Engineer: The target is a stress responsive protein from Planctomycetota: MLSHAVYFTMKDKGSIKSLIESCRTHLTNHPGVLSFAVGTCASEYDRQVNDRDFDVALEIIFESHAAHDTYQTSDRHQQFIADNAEKWAQVRVFDVDVDTLERN

The starting nanobody, numbered sequentially along its chain, is: QVQLVESGGGMVQPGGSLRLSCAASGFTFSEAYLSWVRRAPGKGPEWVSSIYGPEGKKLYADSVKGRFTISRDNAKNTLYLQMNSLKPEDTALYYCAKISEDRYKPGMDWGQGTQVTVSS

Co-folded model of the target and the binder:
């Protein structure tokens, strides 16, 4: 089970909404996805430990590394990159081998 | 500096073939993430094909599978796109692109493009 988290800083904040819409269009409904979340920085949480240096976060849990790899190489993911990569000022990726997932 | 120069475009009838070339410099070519992307008039970018990694893994958009073949020559630092069975819908400006995997300088490096026109 793999958690794949991507934090985007946009060159132009006017592009935040269009990036989120592009994530919905291209990055949802992939095989082997257990959860999918996309959103913006919740900047009211401003402790010094809070990293607020991002505009859009994409957080996906895949059932396996194979499901993640299929997603990464998919036509829709490649189109997402082609549409959006020039809009990014910074991209941070965190891949986690999930030890524990609890559903409520 | 990354430089990408496309060539080999032209006018061709439906069913015809063209081979595009992209001369590359300014980066480690054999490990790069390289793509062909096209823009039809009045449309945004459309991903066509990619090749990446030392083993040269190849990816194709569904719209071109079986008709287009991506390849590279690491000795010549040249990316190719063999386009067969061309259709009017393939009419576009074709770009060679290098996808940046730099955390602090993301994006794509583009060439100037080469025009492909498929008309009866």
């Amino acid at each position: 089970m793999l958690s794949h988290a991507v934090y985007f800083t946009m060159k132009d904040k006017g592009s935040i909404k269009s990036l989120i819409e592009s994530c919905r269009t291209h990055l949802t409904n992939h095989p082997g996805v257990l959860s999918f979340a996309v959103g913006t920085c919740a900047s009211e949480y401003d402790r010094q430990v809070n990293d607020r240096d991002f505009d859009v976060a994409l957080e996906i849990i895949f059932e396996s590394h194979a499901a993640h790899d299929t997603y990464q190489t998919s036509d829709r993911h490649q189109q997402f990159i082609a549409d959006n990569a020039e809009k990014w000022a910074q991209v941070r990726v965190f891949d986690v081998d999930v030890d524990t997932l609890e559903r409520n | 500096q990354v430089q990408l120069v496309e060539s080999g475009g032209g006018m061709v009838q439906p069913g015809g073939s063209l081979r595009l070339s992209c001369a590359a410099s300014g980066f480690t070519f054999s490990e790069a993430y390289l793509s062909w992307v096209r823009r039809a008039p009045g449309k945004g970018p459309e991903w066509v094909s990619s090749i990446y990694g030392p083993e040269g893994k190849k990816l194709y958009a569904d719209s071109v599978k079986g008709r287009f073949t991506i390849s590279r020559d690491n000795a010549k630092n040249t990316l190719y796109l063999q386009m067969n069975s061309l259709k009017p819908e393939d009419t576009a400006l074709y770009y060679c692109a290098k996808i940046s995997e730099d955390r602090y300088k993301p994006g794509m490096d583009w060439g100037q493009g080469t025009q492909v026109t498929v008309s009866s």

All structures and effects on binding here are computed, not measured.

The first mutant is M108K in the binder's CDR3, where methionine rests against target A85. What happens?

Analyst: The modelled interaction gets weaker. The mutant has no reliable placement on the target, so its contacts are unknown. Lysine's charge may be poorly suited to lying against a nonpolar alanine.

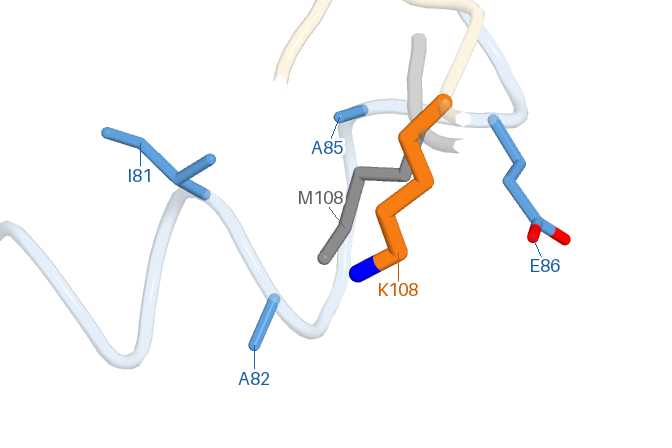
M108K is overlaid on the earlier design's pose, with the old side chain gray, the new one orange, and target I81, A82, A85 and E86 blue. Only one of the repeated predictions is pictured each time, with dashes for its possible hydrogen bonds; the discussion ignores those that don't recur across predictions.

Engineer: In CDR2, binder Y52 just grazes target T73. What does Y52N do?

Analyst: Predicted binding is about the same, so the starting design remains the baseline. Asparagine makes no lasting contact with the target, and the ring's light touch probably contributes little.

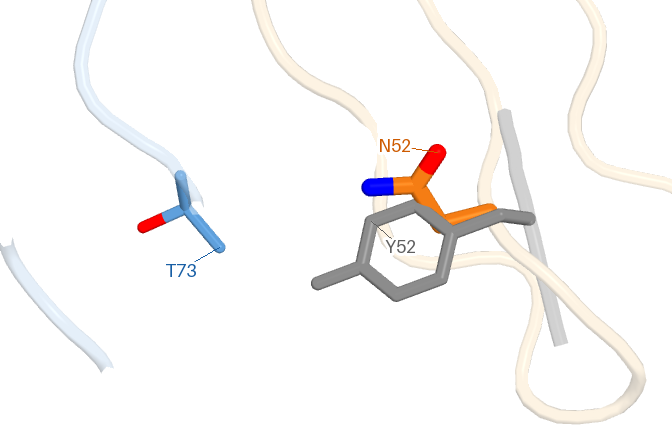
Y52N is shown with target T73.

Engineer: Binder R103, in CDR3, forms a backbone-to-backbone hydrogen bond with target V91. How does R103Q fare?

Analyst: It is computed to be roughly neutral and is not carried forward. Glutamine keeps the V91 bond and lies against target R92. A bond between main chains does not require arginine, which may explain the tolerance.

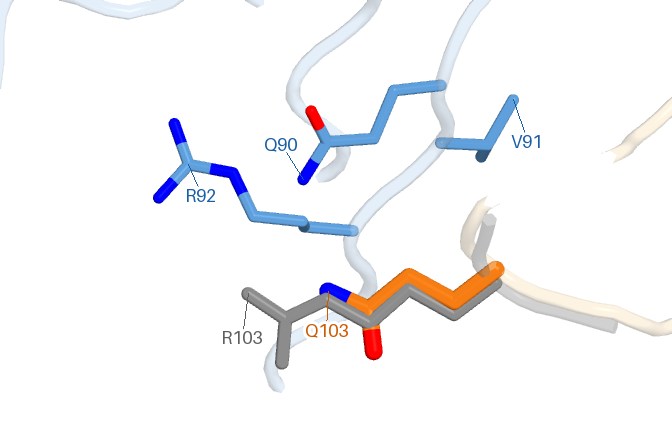
R103Q appears beside target Q90, V91 and R92.

Engineer: What about L59Y? That CDR2 leucine sits against target T73.

Analyst: That is a predicted loss. The binding arrangement is too uncertain to assign contacts, but a large, rigid ring may fit badly in a space that suits leucine.

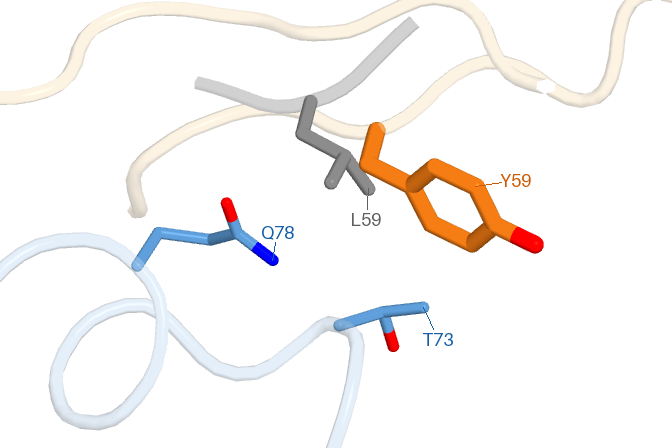
L59Y is drawn with target T73 and Q78.

Engineer: Binder G107, in CDR3, lightly brushes target A85 and E86. What comes of G107R?

Analyst: The mutant is expected to be a weaker binder. No dependable pose emerges, so there is no evidence of a salt bridge to E86. The loop may need glycine's small size or backbone freedom here.

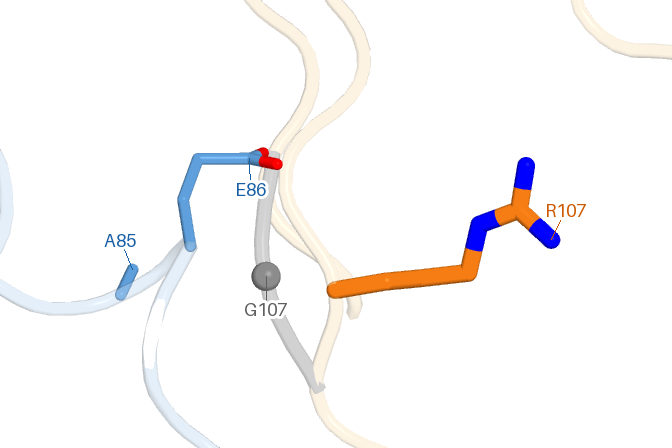
G107R is shown near target A85 and E86.

Engineer: Back at binder R103, with its main-chain bond to target V91, what does R103D do?

Analyst: It is computed to be unfavorable. The complex cannot be modelled with confidence, so contacts do not explain why. Although aspartate might seem a match for nearby target R92, it is a poor strand former and could disturb the backbone pairing that arginine and glutamine support.

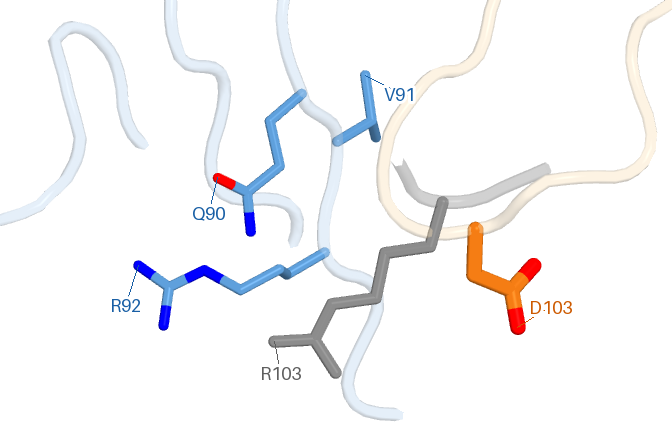
R103D is pictured with target Q90, V91 and R92.

Engineer: In CDR3, binder I99 presses against target I81. How does I99G compare?

Analyst: Predicted binding weakens, and the mutant's position on the target is uncertain. Removing the side chain probably costs a hydrophobic contact and may loosen the loop as well.

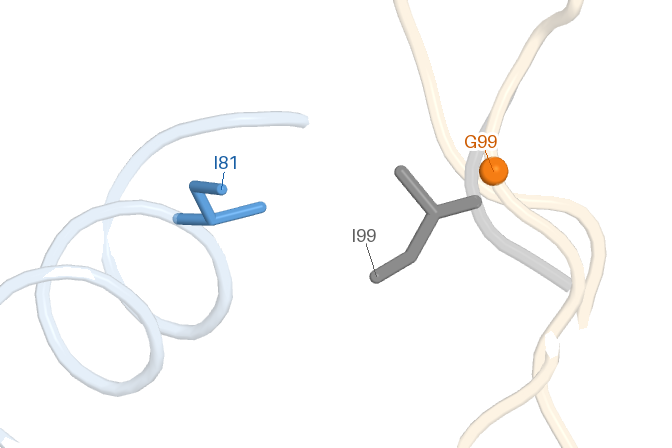
I99G is shown opposite target I81.

Engineer: And L59V, at the binder leucine that meets target T73?

Analyst: The modelled interaction is essentially unchanged, and leucine stays. Valine still reaches T73. Taken with the tyrosine result, this suggests that the position suits a modest aliphatic side chain.

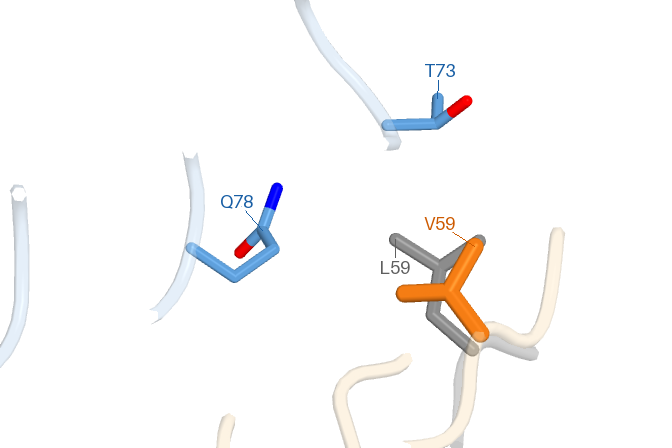
L59V appears with target T73 and Q78.

Engineer: Binder E101, in CDR3, has no consistent contact with the target. What happens with E101L?

Analyst: It gives a large predicted gain and becomes the baseline. Leucine only skims target W88, while binder M108 picks up a contact with target A82. Those small changes hardly explain the size of the gain. Possibly leucine avoids the cost of holding a charged group near the nonpolar surface of target I81 and W88.

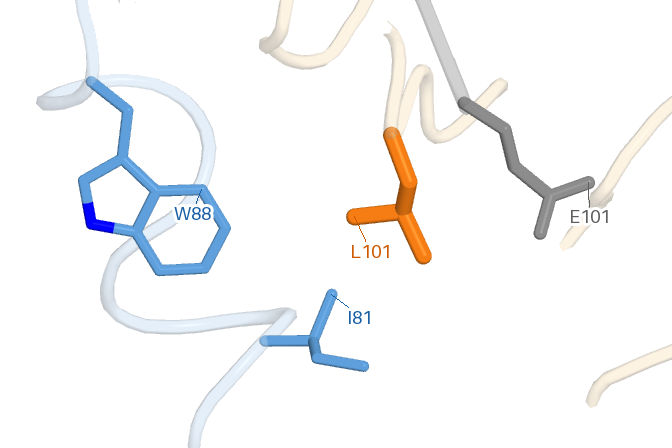
E101L is drawn alongside target I81 and W88.

Engineer: On that baseline, binder Y33 in CDR1 hydrogen-bonds to target Q78. What is the effect of Y33L?

Analyst: The replacement is computed to be unfavorable. Leucine keeps no stable contact with the target and has no hydroxyl to offer Q78. The likely cause is losing that bond with nothing gained in return.

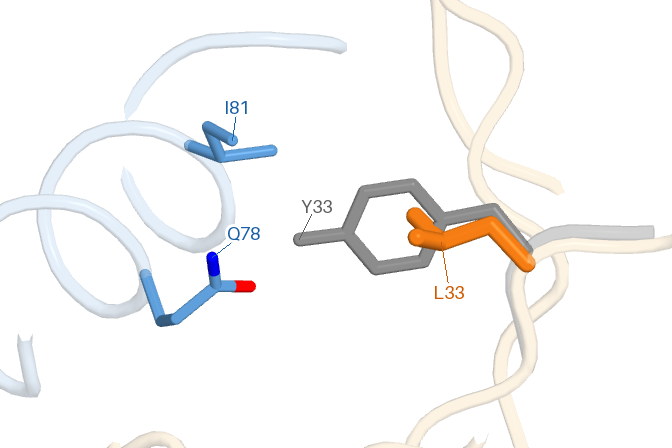
Y33L is shown with target Q78 and I81.

Engineer: Binder M108 now lies against target A82, A85 and E86. How does M108Y do?

Analyst: The modelled interaction gets much weaker. Tyrosine contacts target I81 and A82 but gives up A85 and E86, while binder R103 gains a contact with target Q90. The ring seems too bulky to settle where methionine does on the helix.

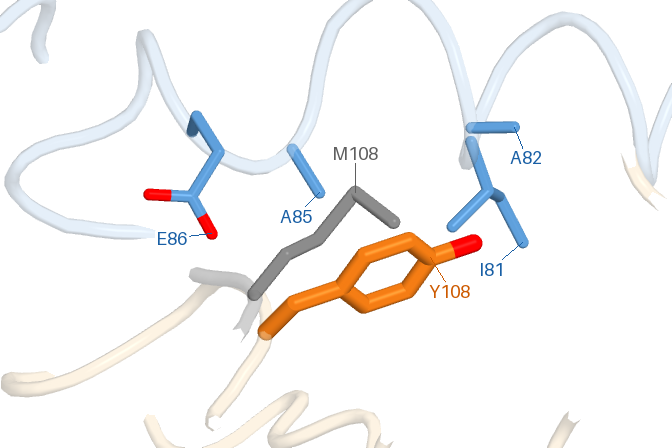
M108Y is pictured beside target I81, A82, A85 and E86.

Engineer: What about Y33I, again replacing the binder tyrosine bonded to target Q78?

Analyst: Predicted binding stays about level, and the baseline keeps tyrosine. Like leucine, isoleucine has no persistent target contact, but this time binder Y52 hydrogen-bonds to Q78 and packs against it. That may compensate, which would mean that giving Q78 a partner matters more than which residue supplies it.

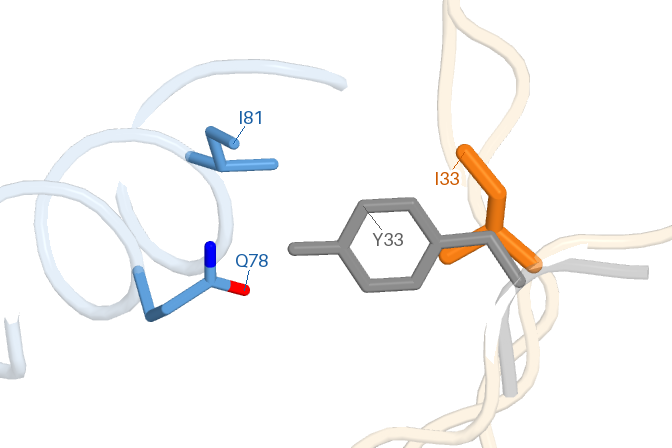
Y33I appears with target Q78 and I81.

Engineer: And M108I, at the binder methionine touching target A82, A85 and E86?

Analyst: This mutant is expected to be a stronger binder, so the baseline becomes E101L/M108I. Isoleucine touches the same residues, so the contacts alone do not explain it. A compact, less flexible hydrophobic side chain may fit the helix at lower entropic cost, without lysine's charge or tyrosine's bulk.

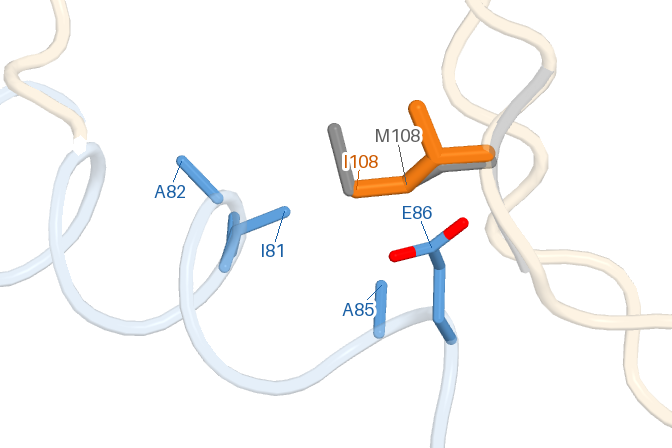
M108I is drawn with target I81, A82, A85 and E86.

Engineer: Binder Y52 still makes only glancing contact with target T73. What does Y52I do?

Analyst: It is computed to be favorable and joins the baseline. Isoleucine has no sustained contact with the target, so the cause is unclear. Since asparagine makes little difference on the starting design, removing the ring is probably not enough. Isoleucine may help support CDR2 or its neighbors.

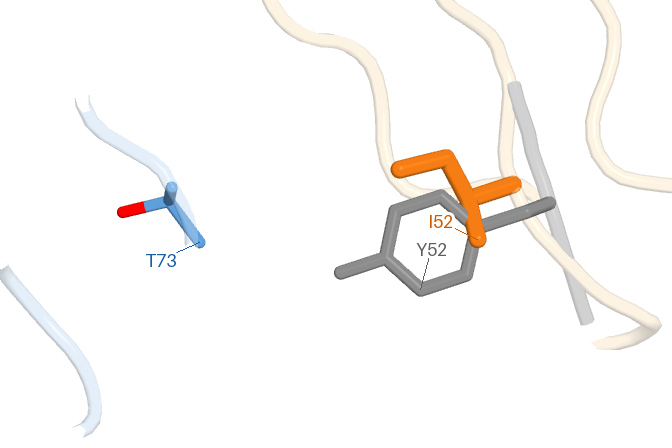
Y52I is pictured with target T73.

Engineer: Binder R103 now rests on target Q90 and R92, close to the latter's like charge, and keeps its backbone bond to V91. How does R103H fare?

Analyst: The result is a predicted loss. Histidine retains the V91 bond and R92 contact and avoids the close pairing of positive charges, but it no longer touches Q90. Across the replacements here, long, flexible arginine and glutamine seem to suit the target strand better than histidine or aspartate.

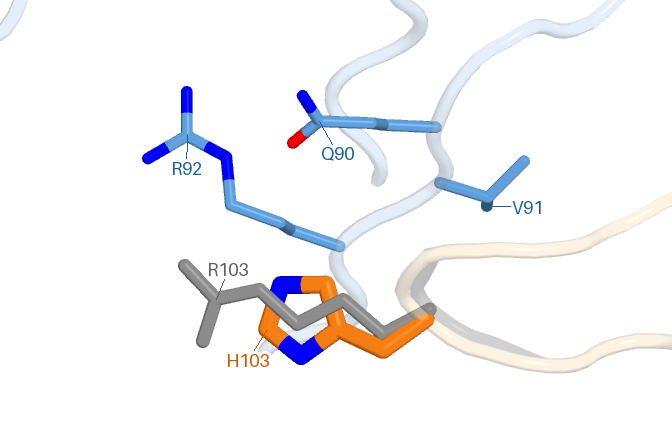
R103H is shown next to target Q90, V91 and R92.

Engineer: In CDR2, binder S50 hydrogen-bonds to target Q78. What happens with S50H?

Analyst: It is computed to be strongly unfavorable. Histidine loses that bond and only grazes target Q79 and A82. In the binder's framework, P45 loses its backbone bond to Q79, and W47 leaves target D75 and Q78 while bonding to the backbone of A82. Binder Y33 now packs against Q78 and bonds to its backbone. The ring probably cannot fit in serine's space and shifts the binder along the helix.

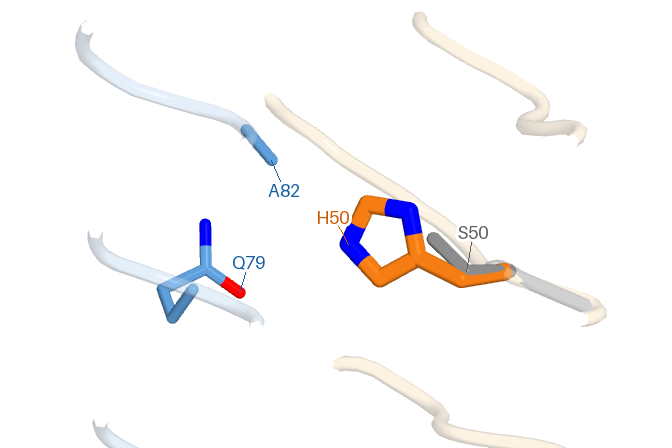
S50H is shown with target Q79 and A82, with the old binder laid onto the new pose.

Engineer: Which design ranks highest overall?

Analyst: Y52I/E101L/M108I, which has a confidently modelled interface and is expected to be a much stronger binder than the start: QVQLVESGGGMVQPGGSLRLSCAASGFTFSEAYLSWVRRAPGKGPEWVSSIIGPEGKKLYADSVKGRFTISRDNAKNTLYLQMNSLKPEDTALYYCAKISLDRYKPGIDWGQGTQVTVSS

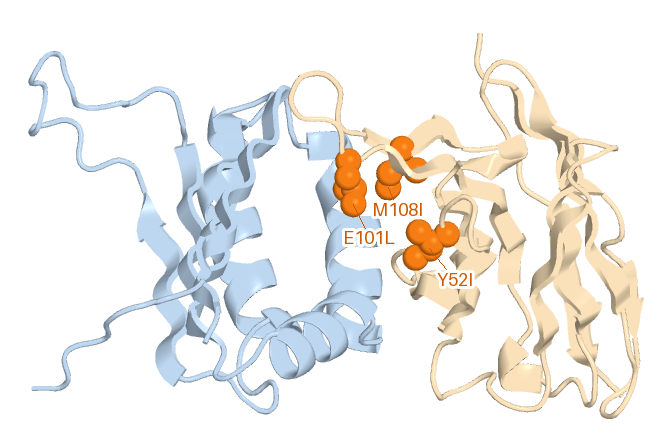
The whole final complex shows the target in pale blue and the binder in pale orange, with the Y52I/E101L/M108I side chains as orange spheres.

Engineer: What does this target want from a binder?

Analyst: The predictions favor aliphatic side chains along the target helix. Binder I99 and L101 both meet target I81 in the final design, and binder I108 covers A82, A85 and E86, with binder W110 hydrogen-bonding to E86. Leucine or valine at binder position 59 suits target T73, and isoleucine at 52 seems to help indirectly.

They also favor hydrogen-bond partners for target Q78, supplied by binder Y33 and the small S50. Nearby, framework P45, W47 and D62 engage the stretch from target D75 to Q79. On the target strand, a long, flexible residue at binder position 103 pairs its backbone with V91, while binder Y104 meets Q90 and binder P106 spans W88 to V91. The framework residues, Y104 and P106 are never varied, so their roles rest on modelled contacts alone.

In the binder, the predictions argue against aromatic rings at 50, 59 and 108, glutamate at 101, arginine at 107, lysine at 108, and aspartate or histidine at 103. They also disfavor removing the side chain at 99, or taking a hydrogen bond from target Q78 without supplying another.